# Side-chain choices for a minibinder against a HipA N-terminal subdomain protein

The target is a bacterial protein containing a HipA N-terminal subdomain 1, and the sequence used here may cover only one domain.

Target sequence: MIRKIMNWFSKGDNDPEWSVELPKGETAKFILKVDNIRVGTLHCEKGAWFFKYSEEFKNHSHIYNRIVGFPDLNKTYTSDTLWPFFRIRIPGLKQPAIQEIMSKEKIDKSNEVELLKRFGHKSISNSYELESA

Its binding site combines a short helical stretch with neighboring loops, offering nonpolar side chains, polar groups and exposed backbone. The binder is a helical miniprotein of 92 residues.

Starting binder sequence: SKQKELAQLLKKLTPKGLVLTIKKMAEKNPNDKIIKSALPYFEQEYKELMNAGNPSKQDIQGDKNAVIEFLVYLLDVLGDESIFDIARMFIN

Here is the predicted structure of the unmutated complex.
């Protein structure tokens, strides 16, 4: 029984249907905002994610804390995987309500960009909003 | 809610204990791409926090909040309540 339950969870995690990735041909741009202040830009191209703080946020950096993971206001951050700050905006895809939305709207559940565009605008954990540009 | 209960439990952990909780989750789920990609991110953040010399209470709390947020997210995605037992292993 325990081994069967463990295998079920492991199988679900490895199923291509649950394998969310950034397609190499995708390009997209998102604007991160808080309190109507543009915090920064998240974009993807050629299989990588890029994040950079906006000049507007730099002018308010004495008021707002920097985001964990992005301590340098002047650096362009690059990763082949989406950082946790953004990734947590994508809900569990096994949820029936989320499955229904993806089916009705023909969202590719393996495509990180499509998921982020549909589900990523608000976070339950913070007031930062991510708008598709 | 279970998410609220987990968040309350995780607030009792140190930053090190929280990163160890993620590490244990990674060991339990070795092929999970979400956990696999997140572990080095949080390990690096913990390392930078400790290397800062005298991190403020605000810096420490900010780092803890980020890890707690991620672990609550994992409960939602995985649906595996063993995360509670794992987190309890690292309460000091």
């Amino acid at each position: 029984m325990i081994r069967k339950i463990m295998n079920w969870f492991s199988k679900g995690d490895n199923d291509p249907e649950w394998s969310v990735e950034l397609p190499k041909g995708e390009t997209a741009k998102f604007i991160l905002k808080v309190d109507n202040i543009r915090v920064g830009t998240l974009h993807c191209e050629k299989g990588a994610w890029f994040f950079k703080y906006s000049e507007e946020f730099k002018n308010h950096s004495h008021i707002y804390n920097r985001i964990v993971g992005f301590p340098d206001l002047n650096k362009t951050y690059t990763s082949d995987t989406l950082w946790p700050f953004f990734r947590i905006r994508i809900p569990g895809l096994k949820q029936p309500a989320i499955q229904e939305i993806m089916s009705k709207e023909k969202i590719d559940k393996s495509n990180e960009v499509e998921l982020l565009k549909r589900f990523g605008h608000k976070s339950i954990s913070n007031s930062y909003e991510l708008e598709s540009a | 809610s279970k998410q609220k209960e987990l968040a309350q439990l995780l607030k009792k952990l140190t930053p090190k204990g929280l990163v160890l909780t993620i590490k244990k989750m990674a060991e339990k789920n070795p092929n999970d791409k979400i956990i696999k990609s997140a572990l080095p991110y949080f390990e690096q953040e913990y390392k930078e926090l400790m290397n800062a010399g005298n991190p403020s209470k605000q810096d420490i709390q900010g780092d803890k909040n980020a890890v707690i947020e991620f672990l609550v997210y994992l409960l939602d995605v995985l649906g595996d309540e063993s995360i509670f037992d794992i987190a309890r292993m690292f309460i000091n």

All structures and binding outcomes here are computed predictions, not laboratory measurements.

At the start, binder helix 3 sets Tyr41, Phe42 and Glu45 against a patch formed by target Val68, Gly69, Trp83 and Pro84. Binder helix 4 runs from target Val68 past Ile88 toward Gly92 and Gln95. Each mutant is made from the current lead, the best design so far, and compared with it. Every edit is in the binder.

1. G62W puts tryptophan in place of binder Gly62, which grazes target Val68 from helix 4. With this edit, the predicted hold of the binder on the target loosens. The mutant has no reliable pose, so its contacts cannot be read, but the large indole ring may not fit beside this target loop. The starting design remains the current lead.

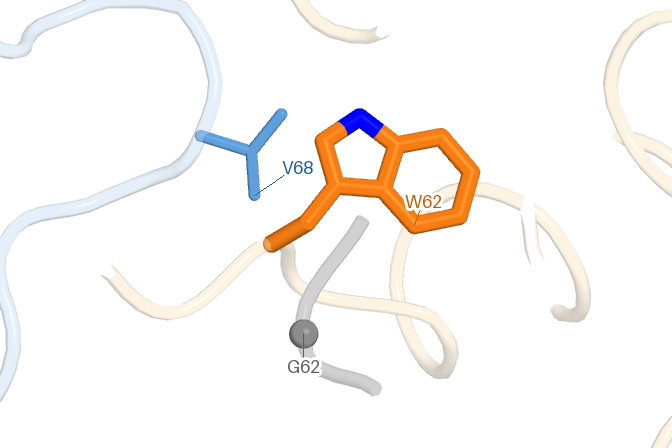
G62W is shown beside target Val68, with the old side chain in gray, the new one in orange and the target in blue. Throughout, dashed lines are the polar contacts of just the one model drawn; the text follows the consensus of the predictions, so the two can differ.

2. Y73W enlarges binder Tyr73 in helix 4, which rests on target Ile88 and hydrogen-bonds to target Arg87 and the Ile90 backbone. As modeled, the edit appears to leave binding about the same. Tryptophan lies against target Arg87 and Ile88 and keeps the backbone bond. The pose shifts, bringing binder Asp32 onto target Trp18 and taking binder Ile34 off target Arg87. Gains and losses may cancel, and the edit is not adopted here.

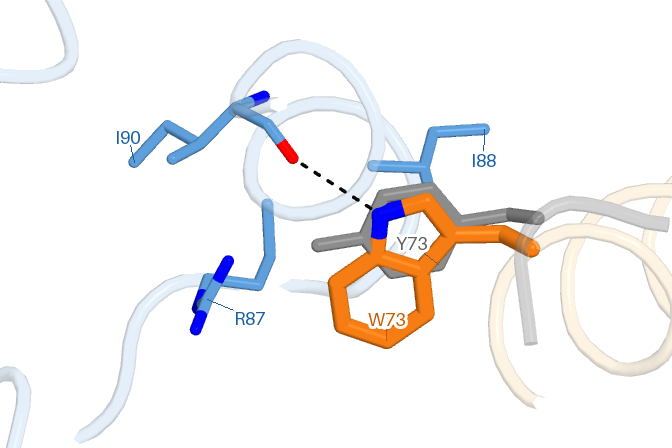
Y73W is shown with target Arg87, Ile88 and Ile90.

3. Y73V replaces the same tyrosine, with its contacts to target Arg87, Ile88 and Ile90, by a small branched residue. Predicted engagement of the target wanes, and no dependable arrangement of the complex emerges. Valine probably lacks the reach of the aromatic residues, and its side chain cannot form a hydrogen bond. The current lead stands.

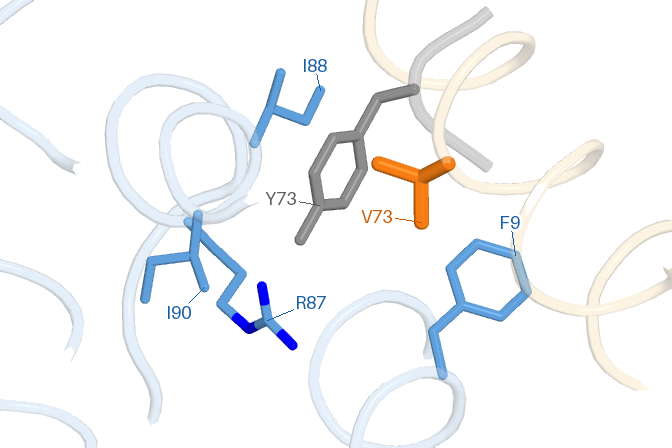
Y73V is shown with target Phe9, Arg87, Ile88 and Ile90.

4. D80I swaps isoleucine for binder Asp80, a loop residue with no consistent target contact. The mutant is predicted to behave as a compromised binder, and its placement is uncertain. Interface contacts do not explain this, although an exposed loop may simply suit aspartate better than a hydrophobic residue. Aspartate stays.

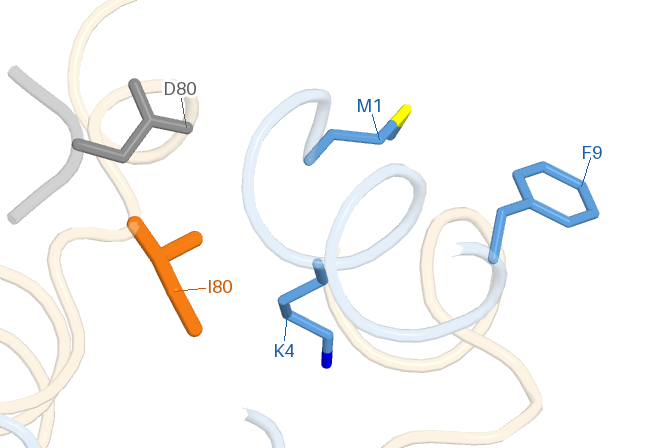
D80I is shown with target Met1, Lys4 and Phe9.

5. A66I adds bulk to binder Ala66, whose methyl group sits against target Val68 from helix 4. With isoleucine, the modeled hold on the target weakens, and there is no trustworthy pose to inspect. A plausible reading is that alanine already fills the space and a branched side chain pushes the surfaces apart. The edit is dropped.

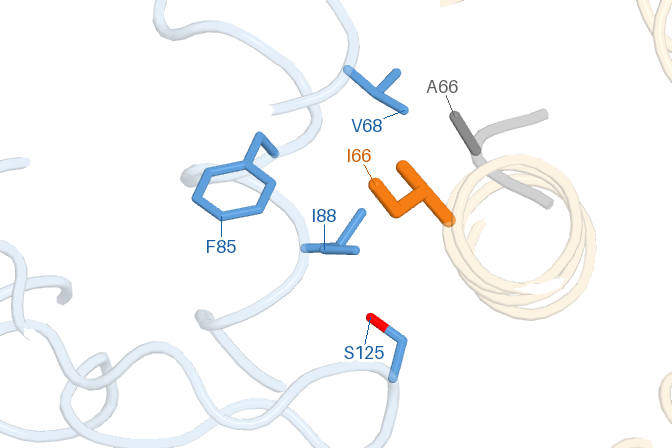
A66I is shown with target Val68, Phe85, Ile88 and Ser125.

6. G62D introduces a short acidic side chain at binder Gly62, which only brushes target Val68. In the model, it appears to enhance binding. Aspartate lightly touches target Asn65 and Val68, and a shift in pose brings binder Asp32 against target Trp18. A small polar group may suit this loop where tryptophan does not, and replacing glycine may also steady the helix. The mutant becomes the current lead.

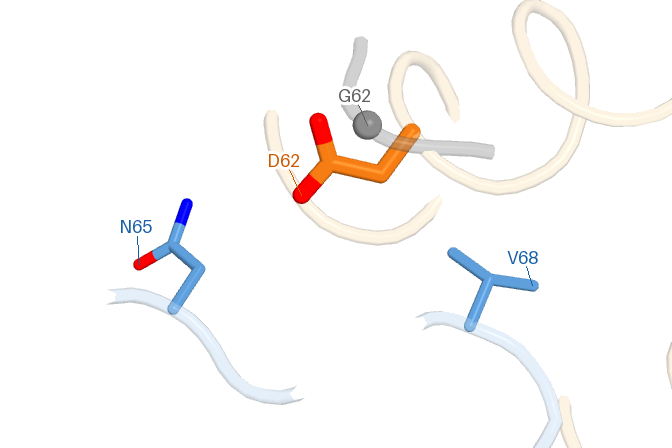
G62D is shown with target Asn65 and Val68.

7. Y73W is now made on the G62D background, where binder Tyr73 still contacts target Arg87, Ile88 and Ile90. Computed engagement of the target intensifies. The indole lies against target Arg87 and Ile88, with hydrogen bonding to the backbone of target Ile88 and Ile90, while binder Ile34 loses its contact with target Arg87. The same edit is neutral in mutant 2, so G62D may position the binder to make better use of the larger ring. An edit's value can thus depend on its background. The current lead is now G62D+Y73W.

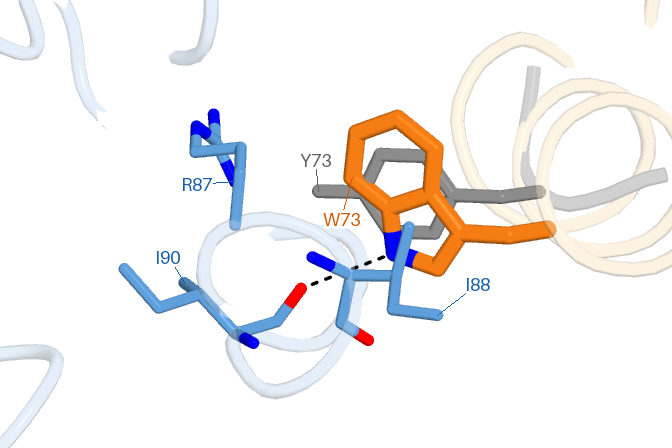
Y73W is shown beside target Arg87, Ile88 and Ile90.

8. F70Y adds a hydroxyl to binder Phe70, a helix 4 residue in glancing contact with target Pro84 and Ile88. The mutant behaves as an improved binder in the prediction. Tyrosine settles against target Pro84, and binder Asp76 gains a hydrogen bond to the backbone of target Gly92. Aromatic rings pair well with proline, and closer seating is the likely benefit, since the hydroxyl shows no bond of its own to the target. F70Y is carried forward.

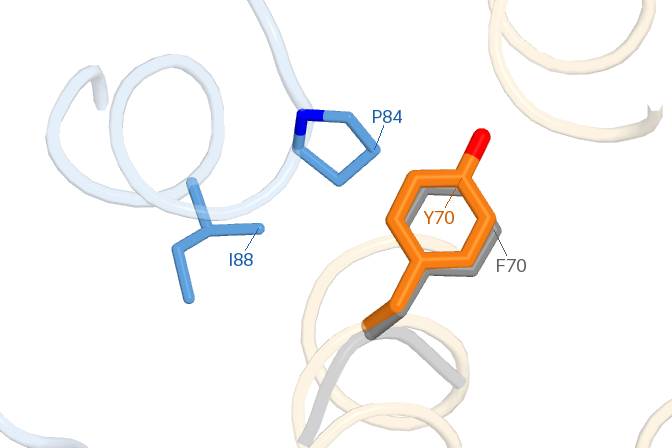
F70Y is shown with target Pro84 and Ile88.

9. E45L removes the charge of binder Glu45 in helix 3, which lies against target Val68 and Gly69 and hydrogen-bonds to the latter's backbone. With leucine, the predicted grip on the target slackens. Only the contact with target Val68 survives at this position, and binder Asp62 loses a hydrogen bond that it makes to target Asn65 in the current lead. This loop seems to need a polar partner as well as packing, so glutamate stays.

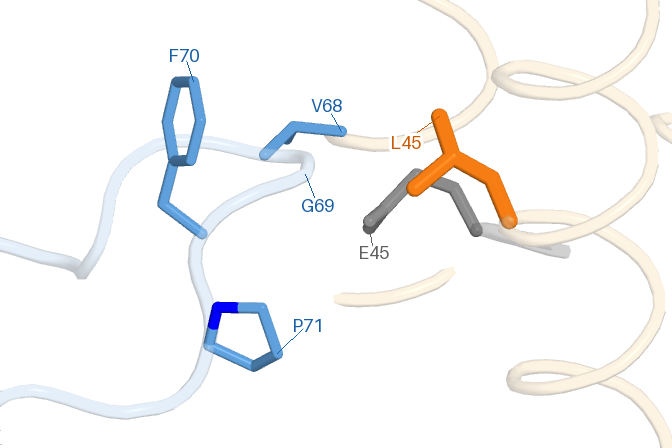
E45L is shown with target Val68, Gly69, Phe70 and Pro71.

10. A38W places a large ring at binder Ala38, which just reaches target Pro84 from helix 3. As modeled, it appears to impair binding severely, and the binder cannot be placed with confidence. A light contact need not mean spare room, and tryptophan probably crowds the target helix. The edit is discarded.

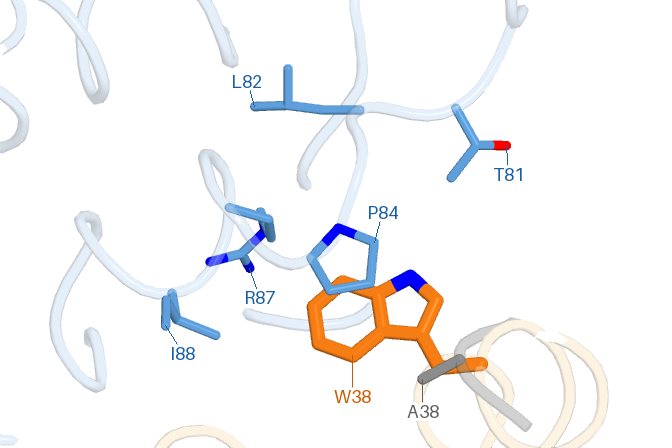
A38W is shown with target Thr81, Leu82, Pro84, Arg87 and Ile88.

11. D76H substitutes histidine for binder Asp76 in helix 4, which hydrogen-bonds to target Gln95 and the Gly92 backbone. Predicted engagement of the target falls sharply, leaving no well-defined complex. The bulkier imidazole may fit poorly against this loop, though this mutant alone cannot separate crowding from lost hydrogen bonds. The current lead is unchanged.

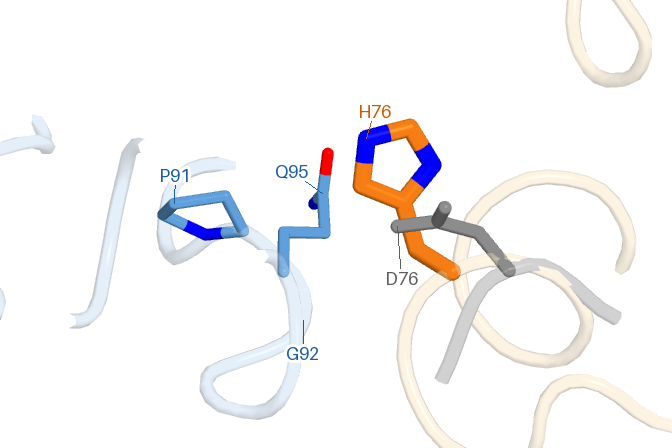
D76H is shown with target Pro91, Gly92 and Gln95.

12. K33M puts uncharged methionine at binder Lys33 in helix 3. The lysine pairs with target Glu21 in the starting design but leans on target Trp18 in the current lead. The mutant is predicted to be a badly compromised binder, with no settled pose. Packing alone does not explain this, since methionine could also lie against a tryptophan. The positive charge may matter near this acidic stretch of the target, and lysine is kept.

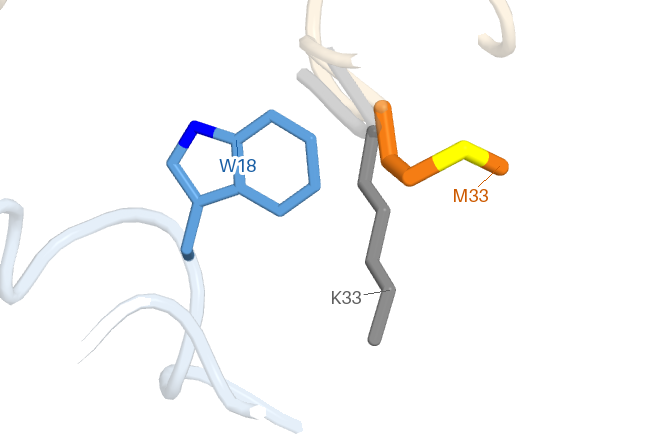
K33M is shown with target Trp18, with the mutant laid onto the earlier design's pose.

13. V77T exchanges a methyl for a hydroxyl at binder Val77 in helix 4, which now touches target Glu17 and bonds through its backbone to target Lys94. With threonine, the computed hold on the target loosens. The new residue contacts target Glu17 and Gly92 but lacks the bond to Lys94, and binder Asp76 loses its bond to the target Gly92 backbone. A small polar side chain may unsettle the fit against this loop. Valine remains.

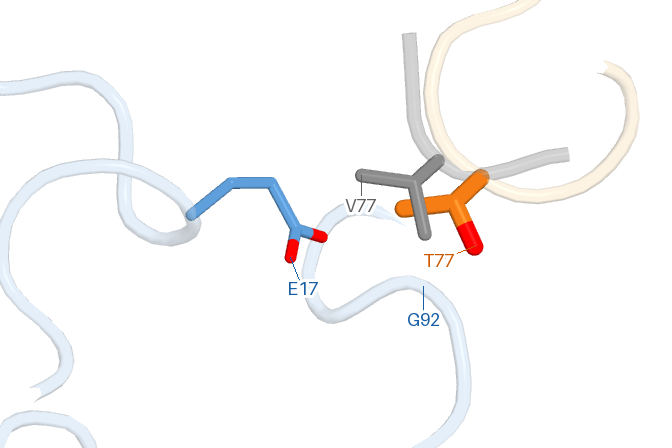
V77T is shown with target Glu17 and Gly92.

14. D63L replaces binder Asp63, which skims target Val68 from helix 4, with leucine. In the model, it appears to enhance binding greatly. Leucine itself still makes only slight contact with that valine, but binder Glu45 gains a salt bridge to target Arg66, and binder Glu69 regains a hydrogen bond to target Ser125. The effect may be indirect: leucine favors helices and removes a charge next to binder Asp62 and a nonpolar target residue. D63L joins the current lead.

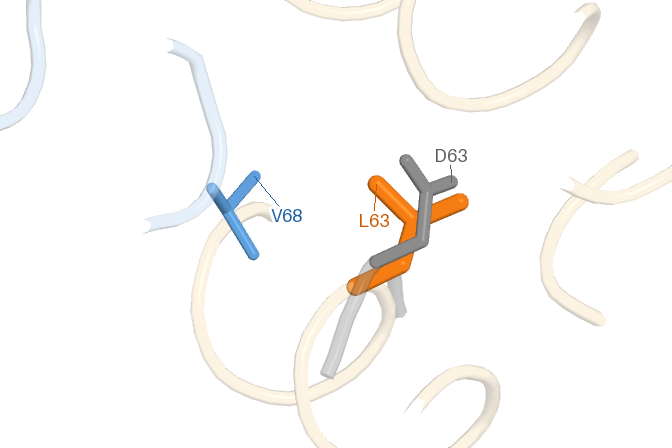
D63L is shown with target Val68.

15. L78H puts histidine at binder Leu78, a helix 4 residue without a lasting target contact. Predicted engagement persists essentially unchanged. Histidine forms no regular contact either, which suggests that this position contributes little to the interface. The edit is not carried forward.

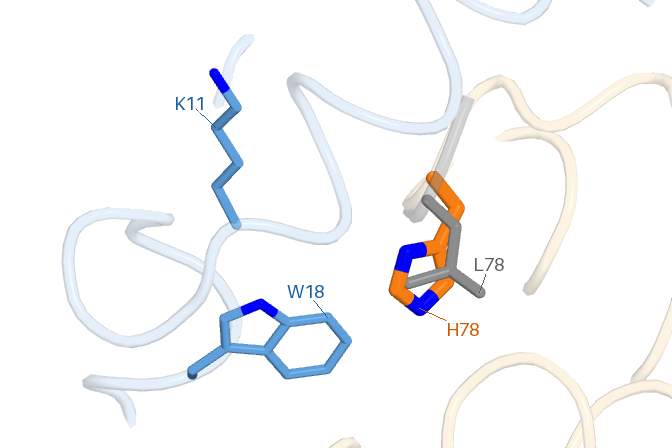
L78H is shown with target Lys11 and Trp18.

16. A38L lengthens binder Ala38, which lightly touches target Pro84. The mutant behaves as a much weaker binder in the prediction. Leucine does press against the proline, but the pose shifts and binder Glu45 loses its salt bridge to target Arg66. The added bulk seems to gain a local contact at the expense of the wider fit. Alanine stays.

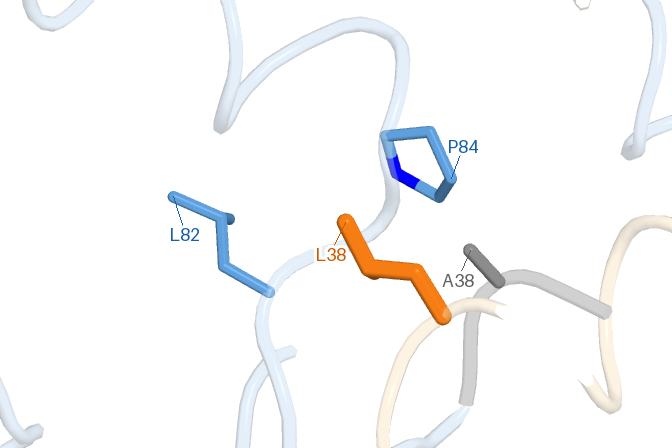
A38L is shown with target Leu82 and Pro84.

17. A38V makes a smaller addition to binder Ala38, at the same faint contact with target Pro84. With valine, the predicted hold on the target loosens greatly. Valine meets the proline, but binder Glu45 loses its links to target Arg66 and the Gly69 backbone, and binder Glu69 loses its hydrogen bond to target Ser125. Tryptophan, leucine and valine all fare poorly here, suggesting that close approach requires a very small residue. The edit is rejected.

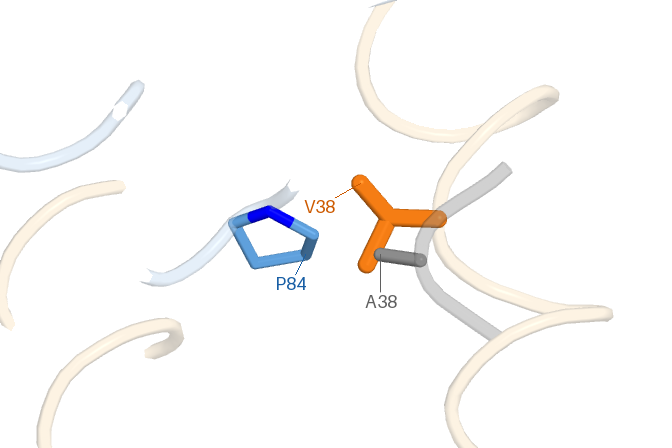
A38V is shown with target Pro84.

18. V77Y brings an aromatic ring to binder Val77, which rests against target Glu17. As modeled, it appears to leave binding largely unaffected. Tyrosine keeps that contact, while the salt bridge from binder Glu45 to target Arg66 disappears. The position seems to have room to spare, and tyrosine may supply nonpolar surface that threonine lacks. The current lead keeps valine.

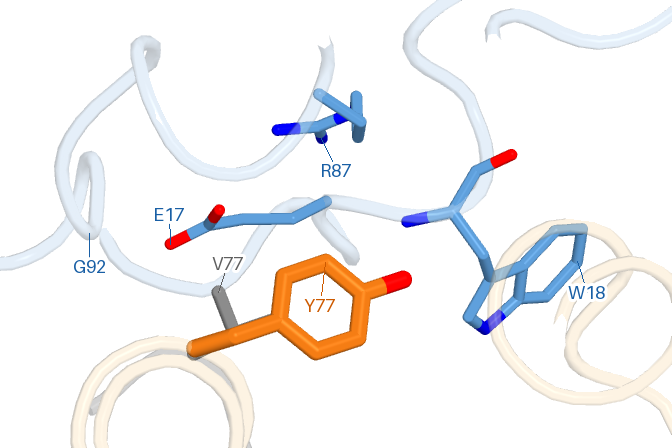
V77Y is shown with target Glu17, Trp18, Arg87 and Gly92.

19. D76G removes the side chain of binder Asp76, the hydrogen-bond partner of target Gly92 and Gln95. The mutant is predicted to bind about as well as the current lead. Glycine only grazes those residues, binder Glu45 loses its bridge to target Arg66, and binder Tyr70 comes off target Pro84. In exchange, binder Glu69 bonds to the backbone of target Asn126 and binder Trp73 meets target Ile124. These gains may offset the losses, which suggests that histidine's penalty here reflects poor fit more than missing bonds. The edit is not adopted.

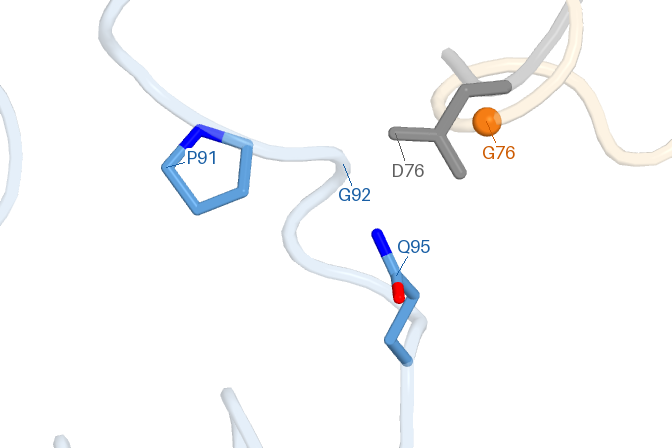
D76G is shown with target Pro91, Gly92 and Gln95.

The best design overall is mutant 14, which carries G62D+D63L+F70Y+Y73W. It is predicted to bind far better than the starting design, and its interface is modeled with confidence.

Final binder sequence: SKQKELAQLLKKLTPKGLVLTIKKMAEKNPNDKIIKSALPYFEQEYKELMNAGNPSKQDIQDLKNAVIEYLVWLLDVLGDESIFDIARMFIN

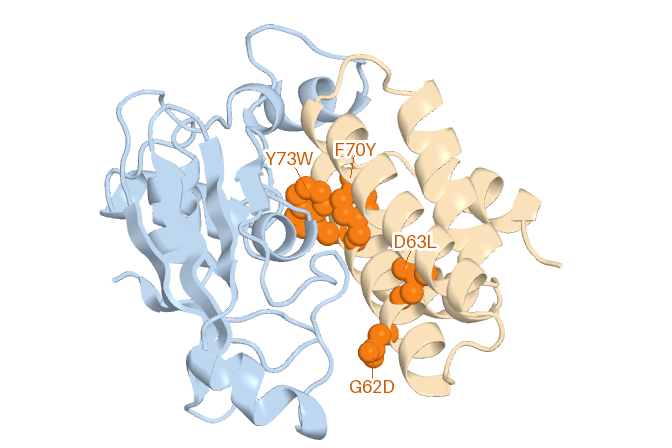
The whole final complex is shown with the target in pale blue, the binder in pale orange and the side chains that differ from the start as orange spheres.

Against this target, the predictions favor an aromatic center on the binder. Tyr41, Phe42 and Tyr70 of the binder gather around target Pro84, while binder Trp73 covers target Arg87 and Ile88 and bonds to the Ile90 backbone. Position 73 does best with a large ring that can donate a hydrogen bond, and tryptophan outperforms tyrosine only once binder Asp62 is present. Binder positions 38 and 66 favor alanine over every larger residue tried.

Around that center, the predictions favor polar partners for the target's loops: binder Glu45 for target Gly69 and Arg66, binder Asp62 for target Asn65, and binder Glu69 for target Ser123 and Ser125. The salt bridge to target Arg66 can be lost without a clear cost, and the roles of binder Tyr41, Phe42 and Glu69 rest on modeled contacts alone. Elsewhere on the binder, leucine is strongly preferred to aspartate at position 63, position 76 accepts aspartate or glycine, and position 77 accepts valine or tyrosine. The predictions argue against tryptophan at 62, valine at 73, histidine at 76 and threonine at 77, and against the hydrophobic replacements tried for binder Lys33, Glu45 and Asp80.